Side-chain changes in a minibinder against an F420-dependent oxidoreductase

The starting design is a 65-residue minibinder that lays two helices and their connecting loop against a mostly helical patch of its target, a TIGR03668 family PPOX class F420-dependent oxidoreductase from a Chloroflexota bacterium.

Target sequence: MGLQPSCLSFSRPGSGARSQALCEGGAPTAAGISEKLSARSLELLTLERVARLATADQYARPHVVPIVFVYEPPFVFTPIDAKPKSVEDWRELRRIKNIETNGRASVLADVYQENWSKCAWVRIDGVAEILTKGDDHRHALNLLAGKYKQYEGMPLRNAPVIRVRIEHVSQWHG

Starting design: GPNDTPEEREYIGVLRRALARGPPHDVQVKQLIKKLVDRAAKNPSVKALKAQFMAADPELARMLS

The predicted pose of the binder on its target:
Amino acid sequence: MGLQPSCLSFSRPGSGARSQALCEGGAPTAAGISEKLSARSLELLTLERVARLATADQYARPHVVPIVFVYEPPFVFTPIDAKPKSVEDWRELRRIKNIETNGRASVLADVYQENWSKCAWVRIDGVAEILTKGDDHRHALNLLAGKYKQYEGMPLRNAPVIRVRIEHVSQWHG
Amino acid sequence: GPNDTPEEREYIGVLRRALARGPPHDVQVKQLIKKLVDRAAKNPSVKALKAQFMAADPELARMLS
């Protein structure tokens, strides 16, 4: 979904926004990421049901789509498509081609309210990879099924999962 | 209250919004509730919210006790 200009305006200098890299040269740990995120940002990553995944191709052409997701530091996980039986050609999805070309990805979670002091966003920047099998893949599927009860009626089975390893966060709230 | 630190006010806000959204809370939400309750365990507003979560959800009652 498009960014709300008023929420972005609240992230301008002097608005109390936080913009902080979690790691200035080393790999961030789960504890390090969690300690650097404000409680408001943790709320967004935990309670919000939709985020936006940004990827880019080899020519830096951006691609952004809404996603369901689960935050478990140092990762964010999102499954491929909510229609597993119709995603036999998931390798042709733009976000998959982009990730296979380069793994740079961002995940944005936000909330807009007309009382702008209640607006907030958090952006995860990191490196994405595609999980299709193994213990890490099964773990991601279990996390997603635990957050989205809708999957009880539409099992993920062996759906591919995009796993973004968090390298940096940027955050803001009113 | 007037003696809350900025961090405590933020925790209270998050906990109130989580309570208002209502159960069932998934595992990650329950873990966040526990984290914030534990961080400000002596704050009177947090104690009151803890009691409300415990009354609303048996698993949270176990996790927060």

From the binder's first helix, Glu10, Tyr11 and Val14 gather around target Ala39, while Arg17 and Arg21 form salt bridges with target Glu43 and Glu48. From the second, Val29, Leu32 and Leu36 cover target Leu47, Thr46, Leu42 and Ala39. All structures and outcomes here are computed predictions, not measurements. Each trial is compared with the template, the best design up to that point.

Trial 1. A18S adds a hydroxyl to a first-helix alanine that grazes target Leu47. As modeled, it appears to impair binding. Ser18 still grazes the leucine, but binder Arg21 loses its salt bridge to target Glu48. A polar group probably suits this hydrophobic neighbor poorly.

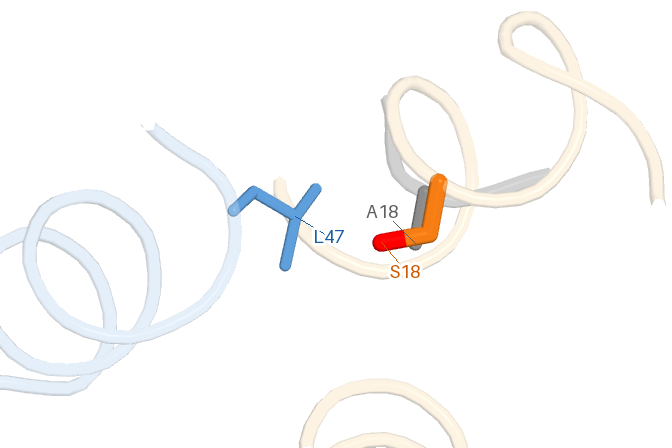
A18S beside target Leu47, with the old side chain in gray, the new one in orange and the target in blue. Each close-up shows one of several predicted models, with close polar atoms joined by dashes; the text follows the consensus of the predictions, so the two can differ.

Trial 2. R17Q replaces the arginine paired with target Glu43, and V29M lengthens a side chain resting on target Thr46 and Leu47. Relative to the template, the predicted interaction is far weaker. The binder cannot be placed reliably, and either the lost charge or the added bulk could be responsible.

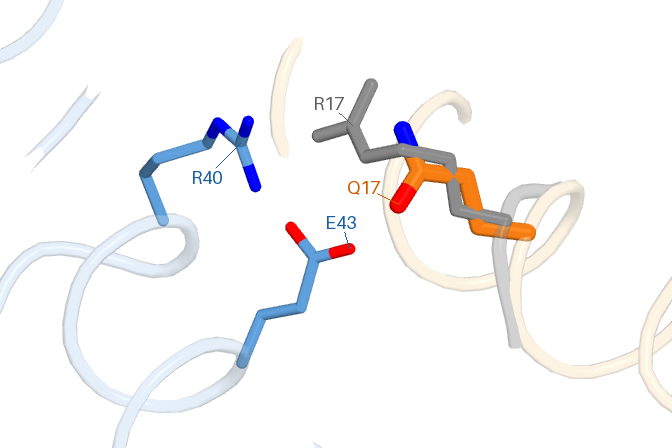
R17Q with target Arg40 and Glu43.

Trial 3. D26G removes a loop aspartate that pairs with target Arg49 and lies against Lys147. Predicted binding stays about where it was, and the change is not kept. Gly26 only brushes target Gly146, so the salt bridge seems dispensable in this setting.

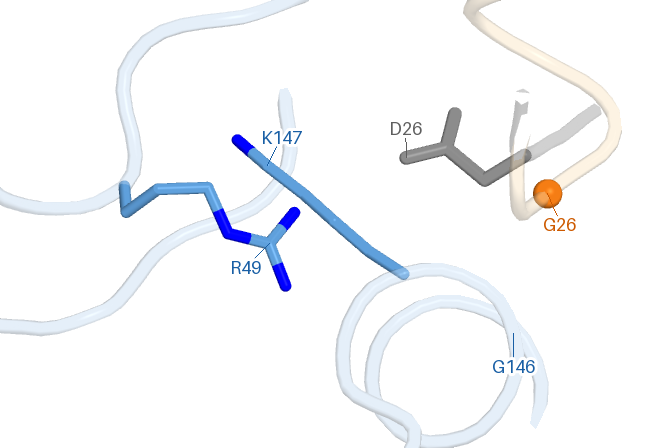
D26G with target Arg49, Gly146 and Lys147.

Trial 4. Y11I replaces the first-helix ring on target Ala39, and Q28T shortens a second-helix residue on target Val70. Together they are predicted to boost binding, and this becomes the template. Ile11 meets Ala39 lightly, and Thr28 skims target Thr46, Val70, Tyr71 and Leu143. Binder Arg39 gains a hydrogen bond to the backbone of target Ser34, although Arg21 gives up its salt bridge. Smaller side chains may let the helices settle better, but neither change can be credited alone.

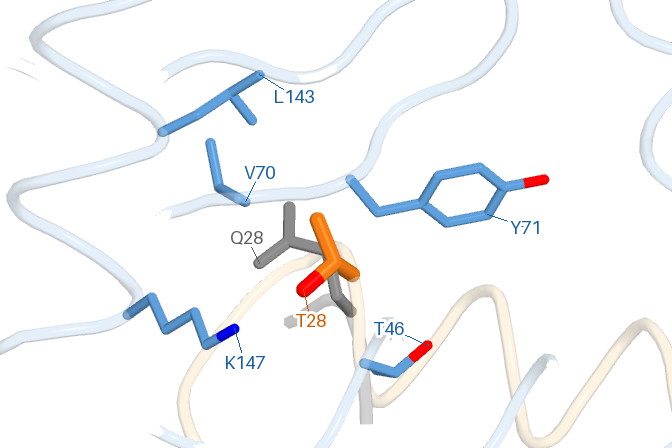
Q28T among target Thr46, Val70, Tyr71, Leu143 and Lys147.

Trial 5. H25W enlarges a loop histidine that leans on target Lys149. In the model it appears to impair binding severely. Trp25 just reaches target Gly146 and the whole binder shifts, with Glu10 no longer resting on target Arg40. The indole may be hard to accommodate as this template sits.

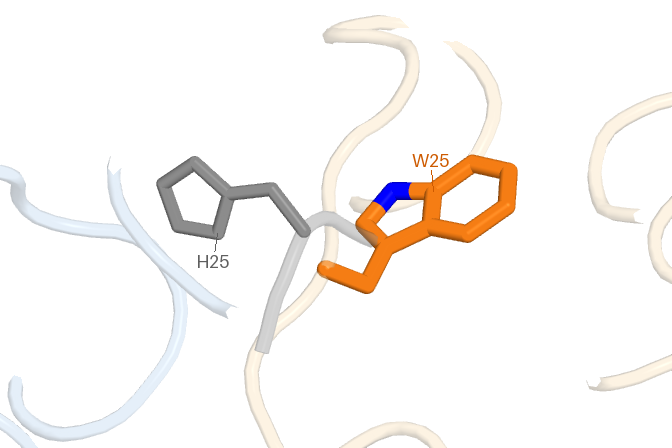
H25W, with the old binder laid onto the new pose and no target residue near enough to draw.

Trial 6. R39N shortens the second-helix arginine that hydrogen-bonds to the target backbone at Ser34 and Leu37, near the like charge of target Arg18. The computed interaction is weaker than the template's. Asn39 finds no lasting partner, probably because it is too short to reach that backbone.

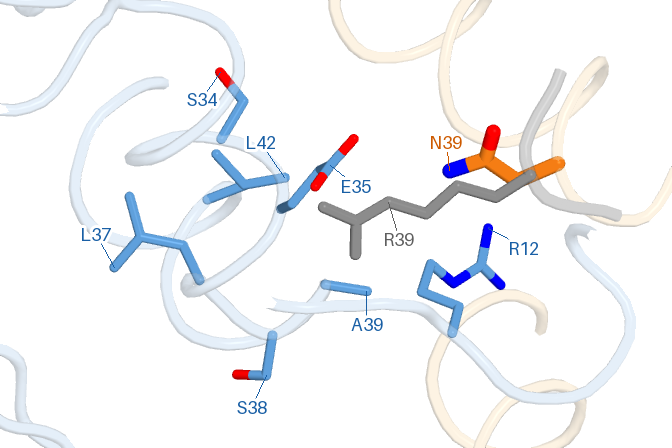
R39N with nearby target residues, including Ser34, Glu35 and Leu37.

Trial 7. D26N neutralizes the loop aspartate lying on target Gly146 and Lys147, while A41P alters a loop residue with no regular target contact. Predicted binding gets much worse. No dependable pose emerges, so contacts cannot explain it, though proline may strain the backbone just beyond the second helix.

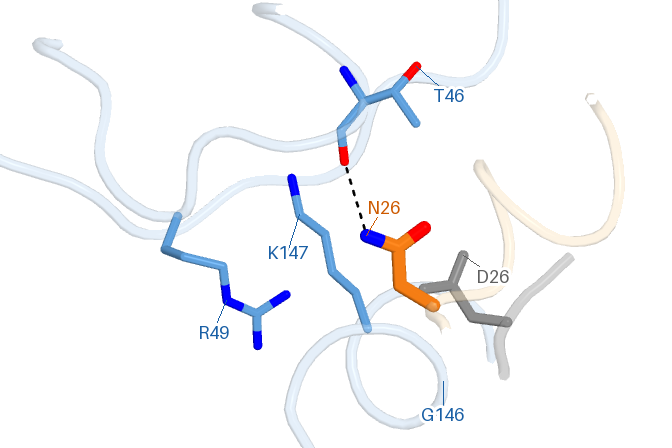
D26N with target Thr46, Arg49, Gly146 and Lys147.

Trial 8. D26N, again beside target Gly146 and Lys147, comes with T28Q, which restores glutamine where threonine skims target Val70 and its neighbors. The pair is expected to reduce binding sharply, and the binder's placement is uncertain. Asn26 is suspect because trial 7 shares it, but it is never tested alone, and the tolerance of glycine argues against charge loss as the whole explanation.

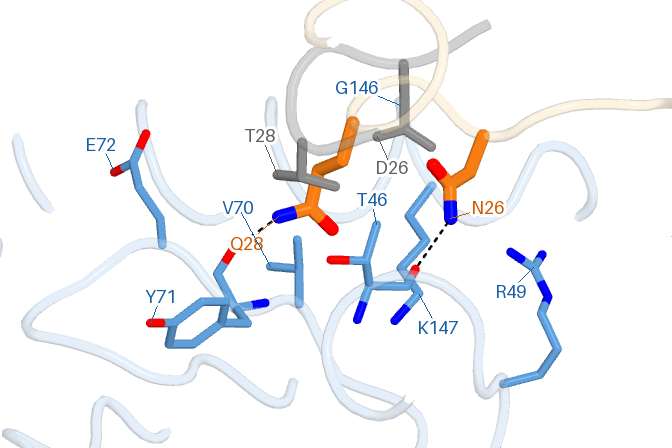
T28Q and D26N with target residues including Arg49, Val70, Gly146 and Lys147.

Trial 9. In the second helix, Q31R alters a residue without a steady target partner, and L36F enlarges the leucine on target Ala39. The modeled combination appears to impair binding greatly. Arg31 stays unengaged, while Phe36 contacts target Ala39 and Leu42, and binder Arg39 loses its bond to target Ser34. The ring may crowd this end of the interface.

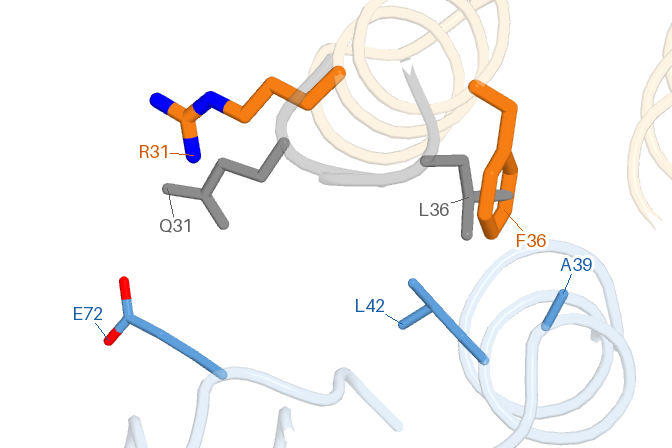
L36F and Q31R with target Ala39, Leu42 and Glu72.

Trial 10. R17Y and R39Y replace two arginines, one paired with target Glu43 and the other bonded to the target backbone at Ser34 and Leu37. Against the template, the predicted interaction is much weaker. There is no trustworthy pose to inspect, but tyrosine presumably cannot stand in for the charge and multiple hydrogen-bond donors of a guanidinium group.

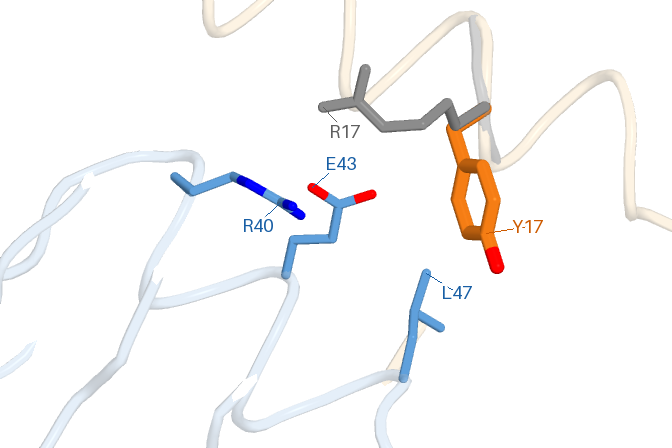
R17Y, laid onto the earlier design's pose, with target Arg40, Glu43 and Leu47.

Trial 11. A18V adds two methyl groups to the first-helix alanine, which in this template has no consistent target contact. Predicted binding gets better, and the variant becomes the template. Val18 lightly touches target Leu47. Valine improves on alanine where serine fell short of it, which suggests that this spot rewards a little more nonpolar surface.

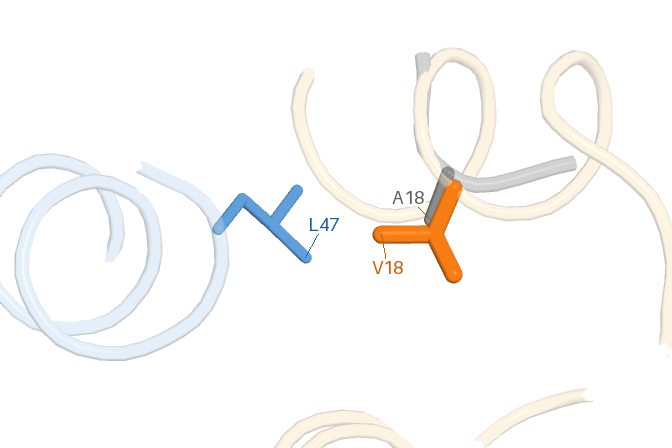
A18V beside target Leu47.

Trial 12. I11F puts an aromatic ring back where isoleucine grazes target Ala39. In this binder it is predicted to reduce binding steeply. Phe11 sits more fully on Ala39, but binder Glu10 loses hydrogen bonds to target Ala39 and His173, and binder Arg39 loses one to target Leu37. A ring here may displace these polar contacts, which would also fit the gain when Tyr11 was replaced in trial 4.

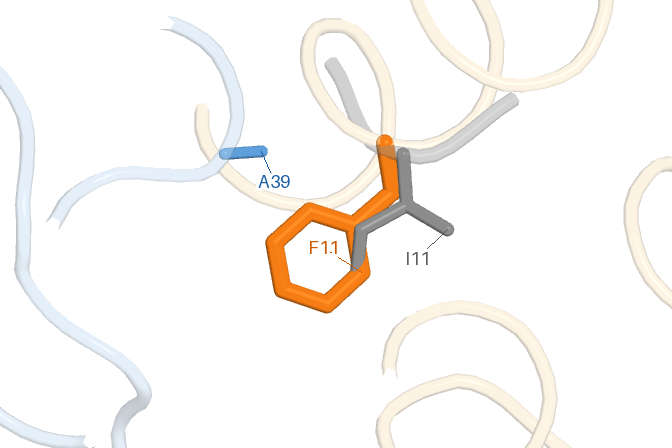
I11F beside target Ala39.

Trial 13. H25W returns, now on a template whose loop histidine makes no sustained contact with the target. As modeled, it appears to leave binding essentially unaffected, and it is not kept. Trp25 is equally unengaged. The contrast with trial 5 may arise because the histidine there had a contact to lose.

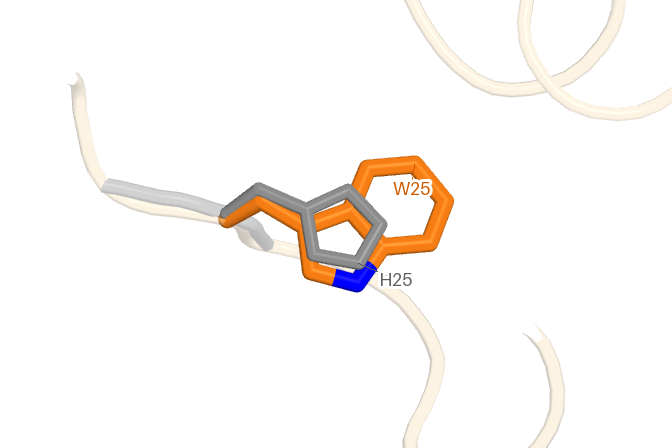
H25W, with no target residue near enough to draw.

Trial 14. V14H replaces the first-helix valine seated on target Ala39 and Glu43, and K35L replaces a second-helix lysine that brushes target Ser34 and Leu42. The computed interaction is far weaker than the template's, with no reliable pose. A larger, polar ring may fit badly in the valine's place, though the two effects cannot be separated.

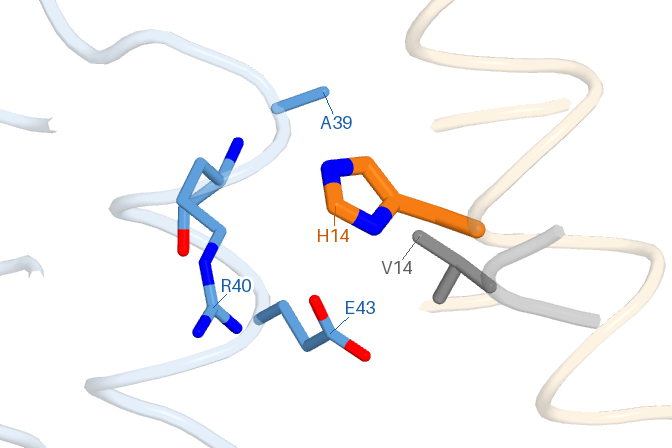
V14H with target Ala39, Arg40 and Glu43.

Trial 15. V14N puts an amide at that same seat on target Ala39 and Glu43, while V29L extends the valine on target Thr46. Predicted binding gets much worse, and the binder's position is unresolved. Losing the compact nonpolar contact of Val14 is a plausible cause, but Leu29 may contribute.

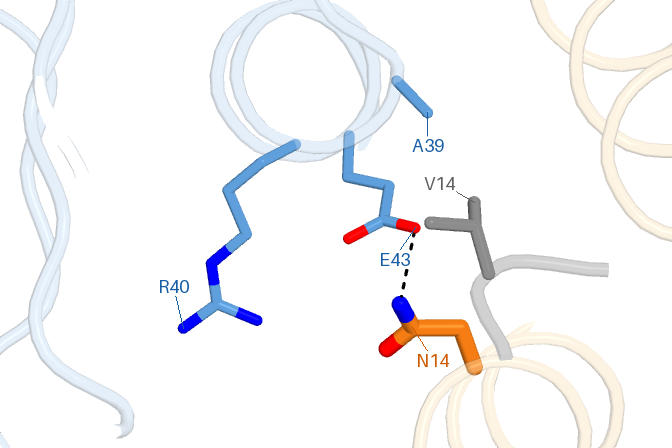
V14N with target Ala39, Arg40 and Glu43.

Trial 16. V29L, over target Thr46, is now paired with R39N, which removes the arginine bonded to target Ser34 and Leu37. Together they are expected to reduce binding greatly. Leu29 reaches both target Thr46 and Leu47, but Asn39 again has no partner. The lost hydrogen bonds probably account for part of the drop, as in trial 6, and the leucine's extra contact does not make up for them.

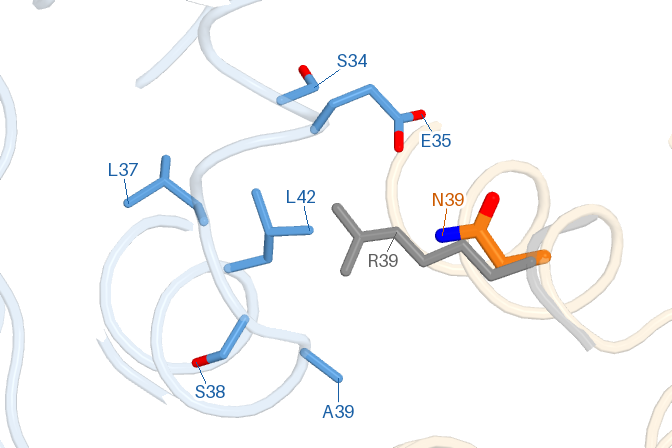
R39N with target residues including Ser34, Leu37 and Leu42.

Trial 17. H25W, at the unengaged loop position, comes with K35T, which shortens the lysine brushing target Ser34 and Leu42. The modeled pair appears to enhance binding, and both changes enter the template. Trp25 still has no steady partner, and Thr35 keeps the same light contacts. Since H25W alone was neutral on this template, K35T is the likelier source of the gain, though the contacts do not show why.

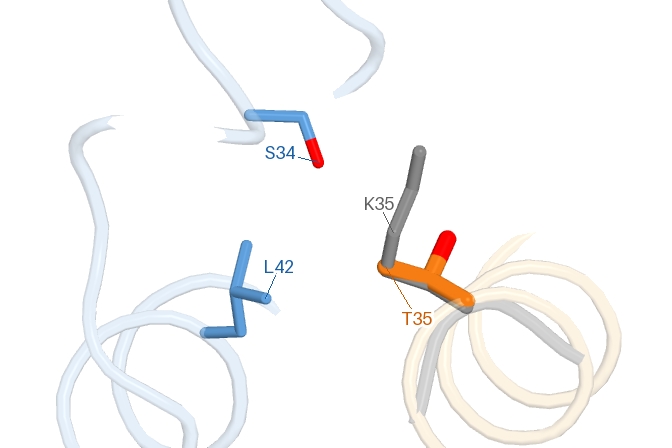
K35T with target Ser34 and Leu42.

Trial 18. L36P puts proline in the second helix where leucine rests on target Ala39. Relative to the template, the predicted interaction is far weaker. Pro36 still meets Ala39 and binder Glu10 gains hydrogen bonds, but binder Thr28 loses its packing against target Val70. Proline lacks a backbone amide hydrogen and probably distorts the helix.

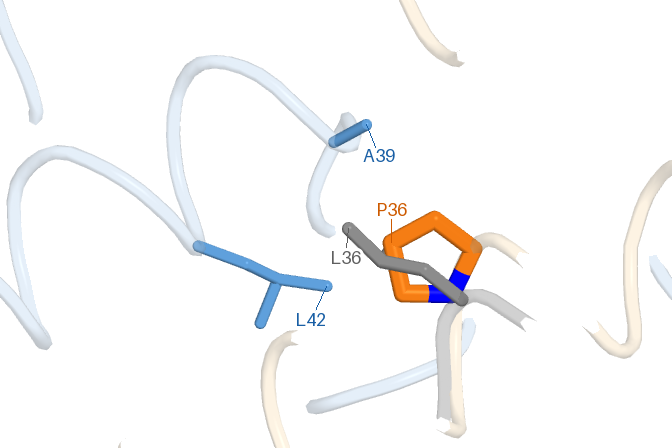
L36P with target Ala39 and Leu42.

Trial 19. L36F, this time alone, enlarges the same leucine on target Ala39. Predicted binding gets much worse. Phe36 adds a contact with target Leu42, but binder Glu10 loses its hold on target Ala39 and Arg40. The ring seems to gain its contact at the expense of others, and it could be enough to explain trial 9.

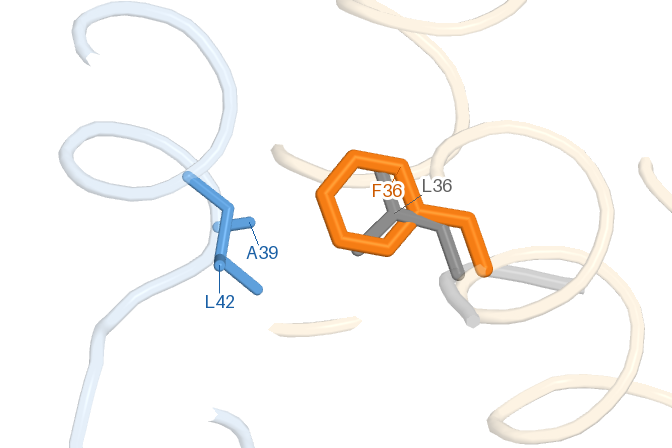
L36F with target Ala39 and Leu42.

The best design overall comes from trial 17. It carries Y11I, A18V, H25W, Q28T and K35T, has a confidently modeled interface, and is predicted to bind far better than the start.

Final design: GPNDTPEEREIIGVLRRVLARGPPWDVTVKQLIKTLVDRAAKNPSVKALKAQFMAADPELARMLS

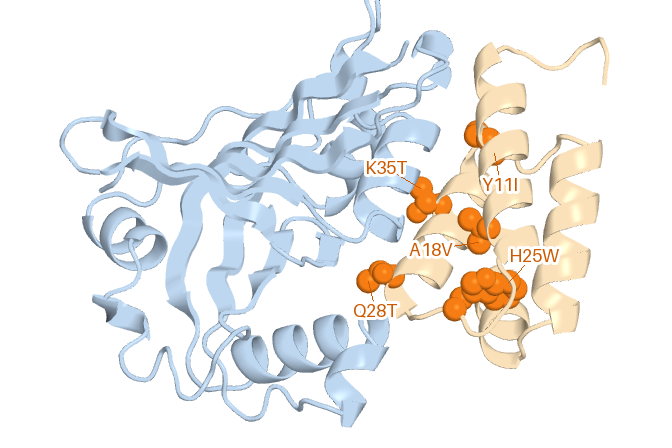
The final complex, with the target in pale blue, the binder in pale orange and side chains that differ from the start as orange spheres.

The predictions favor a binder that covers the target helix from Ala39 to Leu47 with modest aliphatic side chains: Val14, Val29, Leu32 and Leu36, with Ile11 and Val18 at the margins. Polar groups flank this strip. Binder Glu10 hydrogen-bonds to the backbone of target Ala39, Arg17 pairs with target Glu43, and binder Arg39 has the length to reach the target backbone at Ser34 and Leu37. At the loop end, binder Arg21 lies on target Leu47, Asp26 on target Gly146 and Lys147, and Thr28 on target Val70. Threonine is also favored at binder position 35, at least alongside Trp25, which shows no benefit of its own.

The predictions disfavor phenylalanine at binder positions 11 and 36, proline at 36, serine at 18 and asparagine at 39. Replacing Val14, Arg17 or Val29, or introducing Asn26, also looks risky, although that evidence comes only from paired changes. Around target Ala39 in particular, a larger side chain can touch more of the target and still lower predicted binding, apparently by disturbing the hydrogen bonds nearby.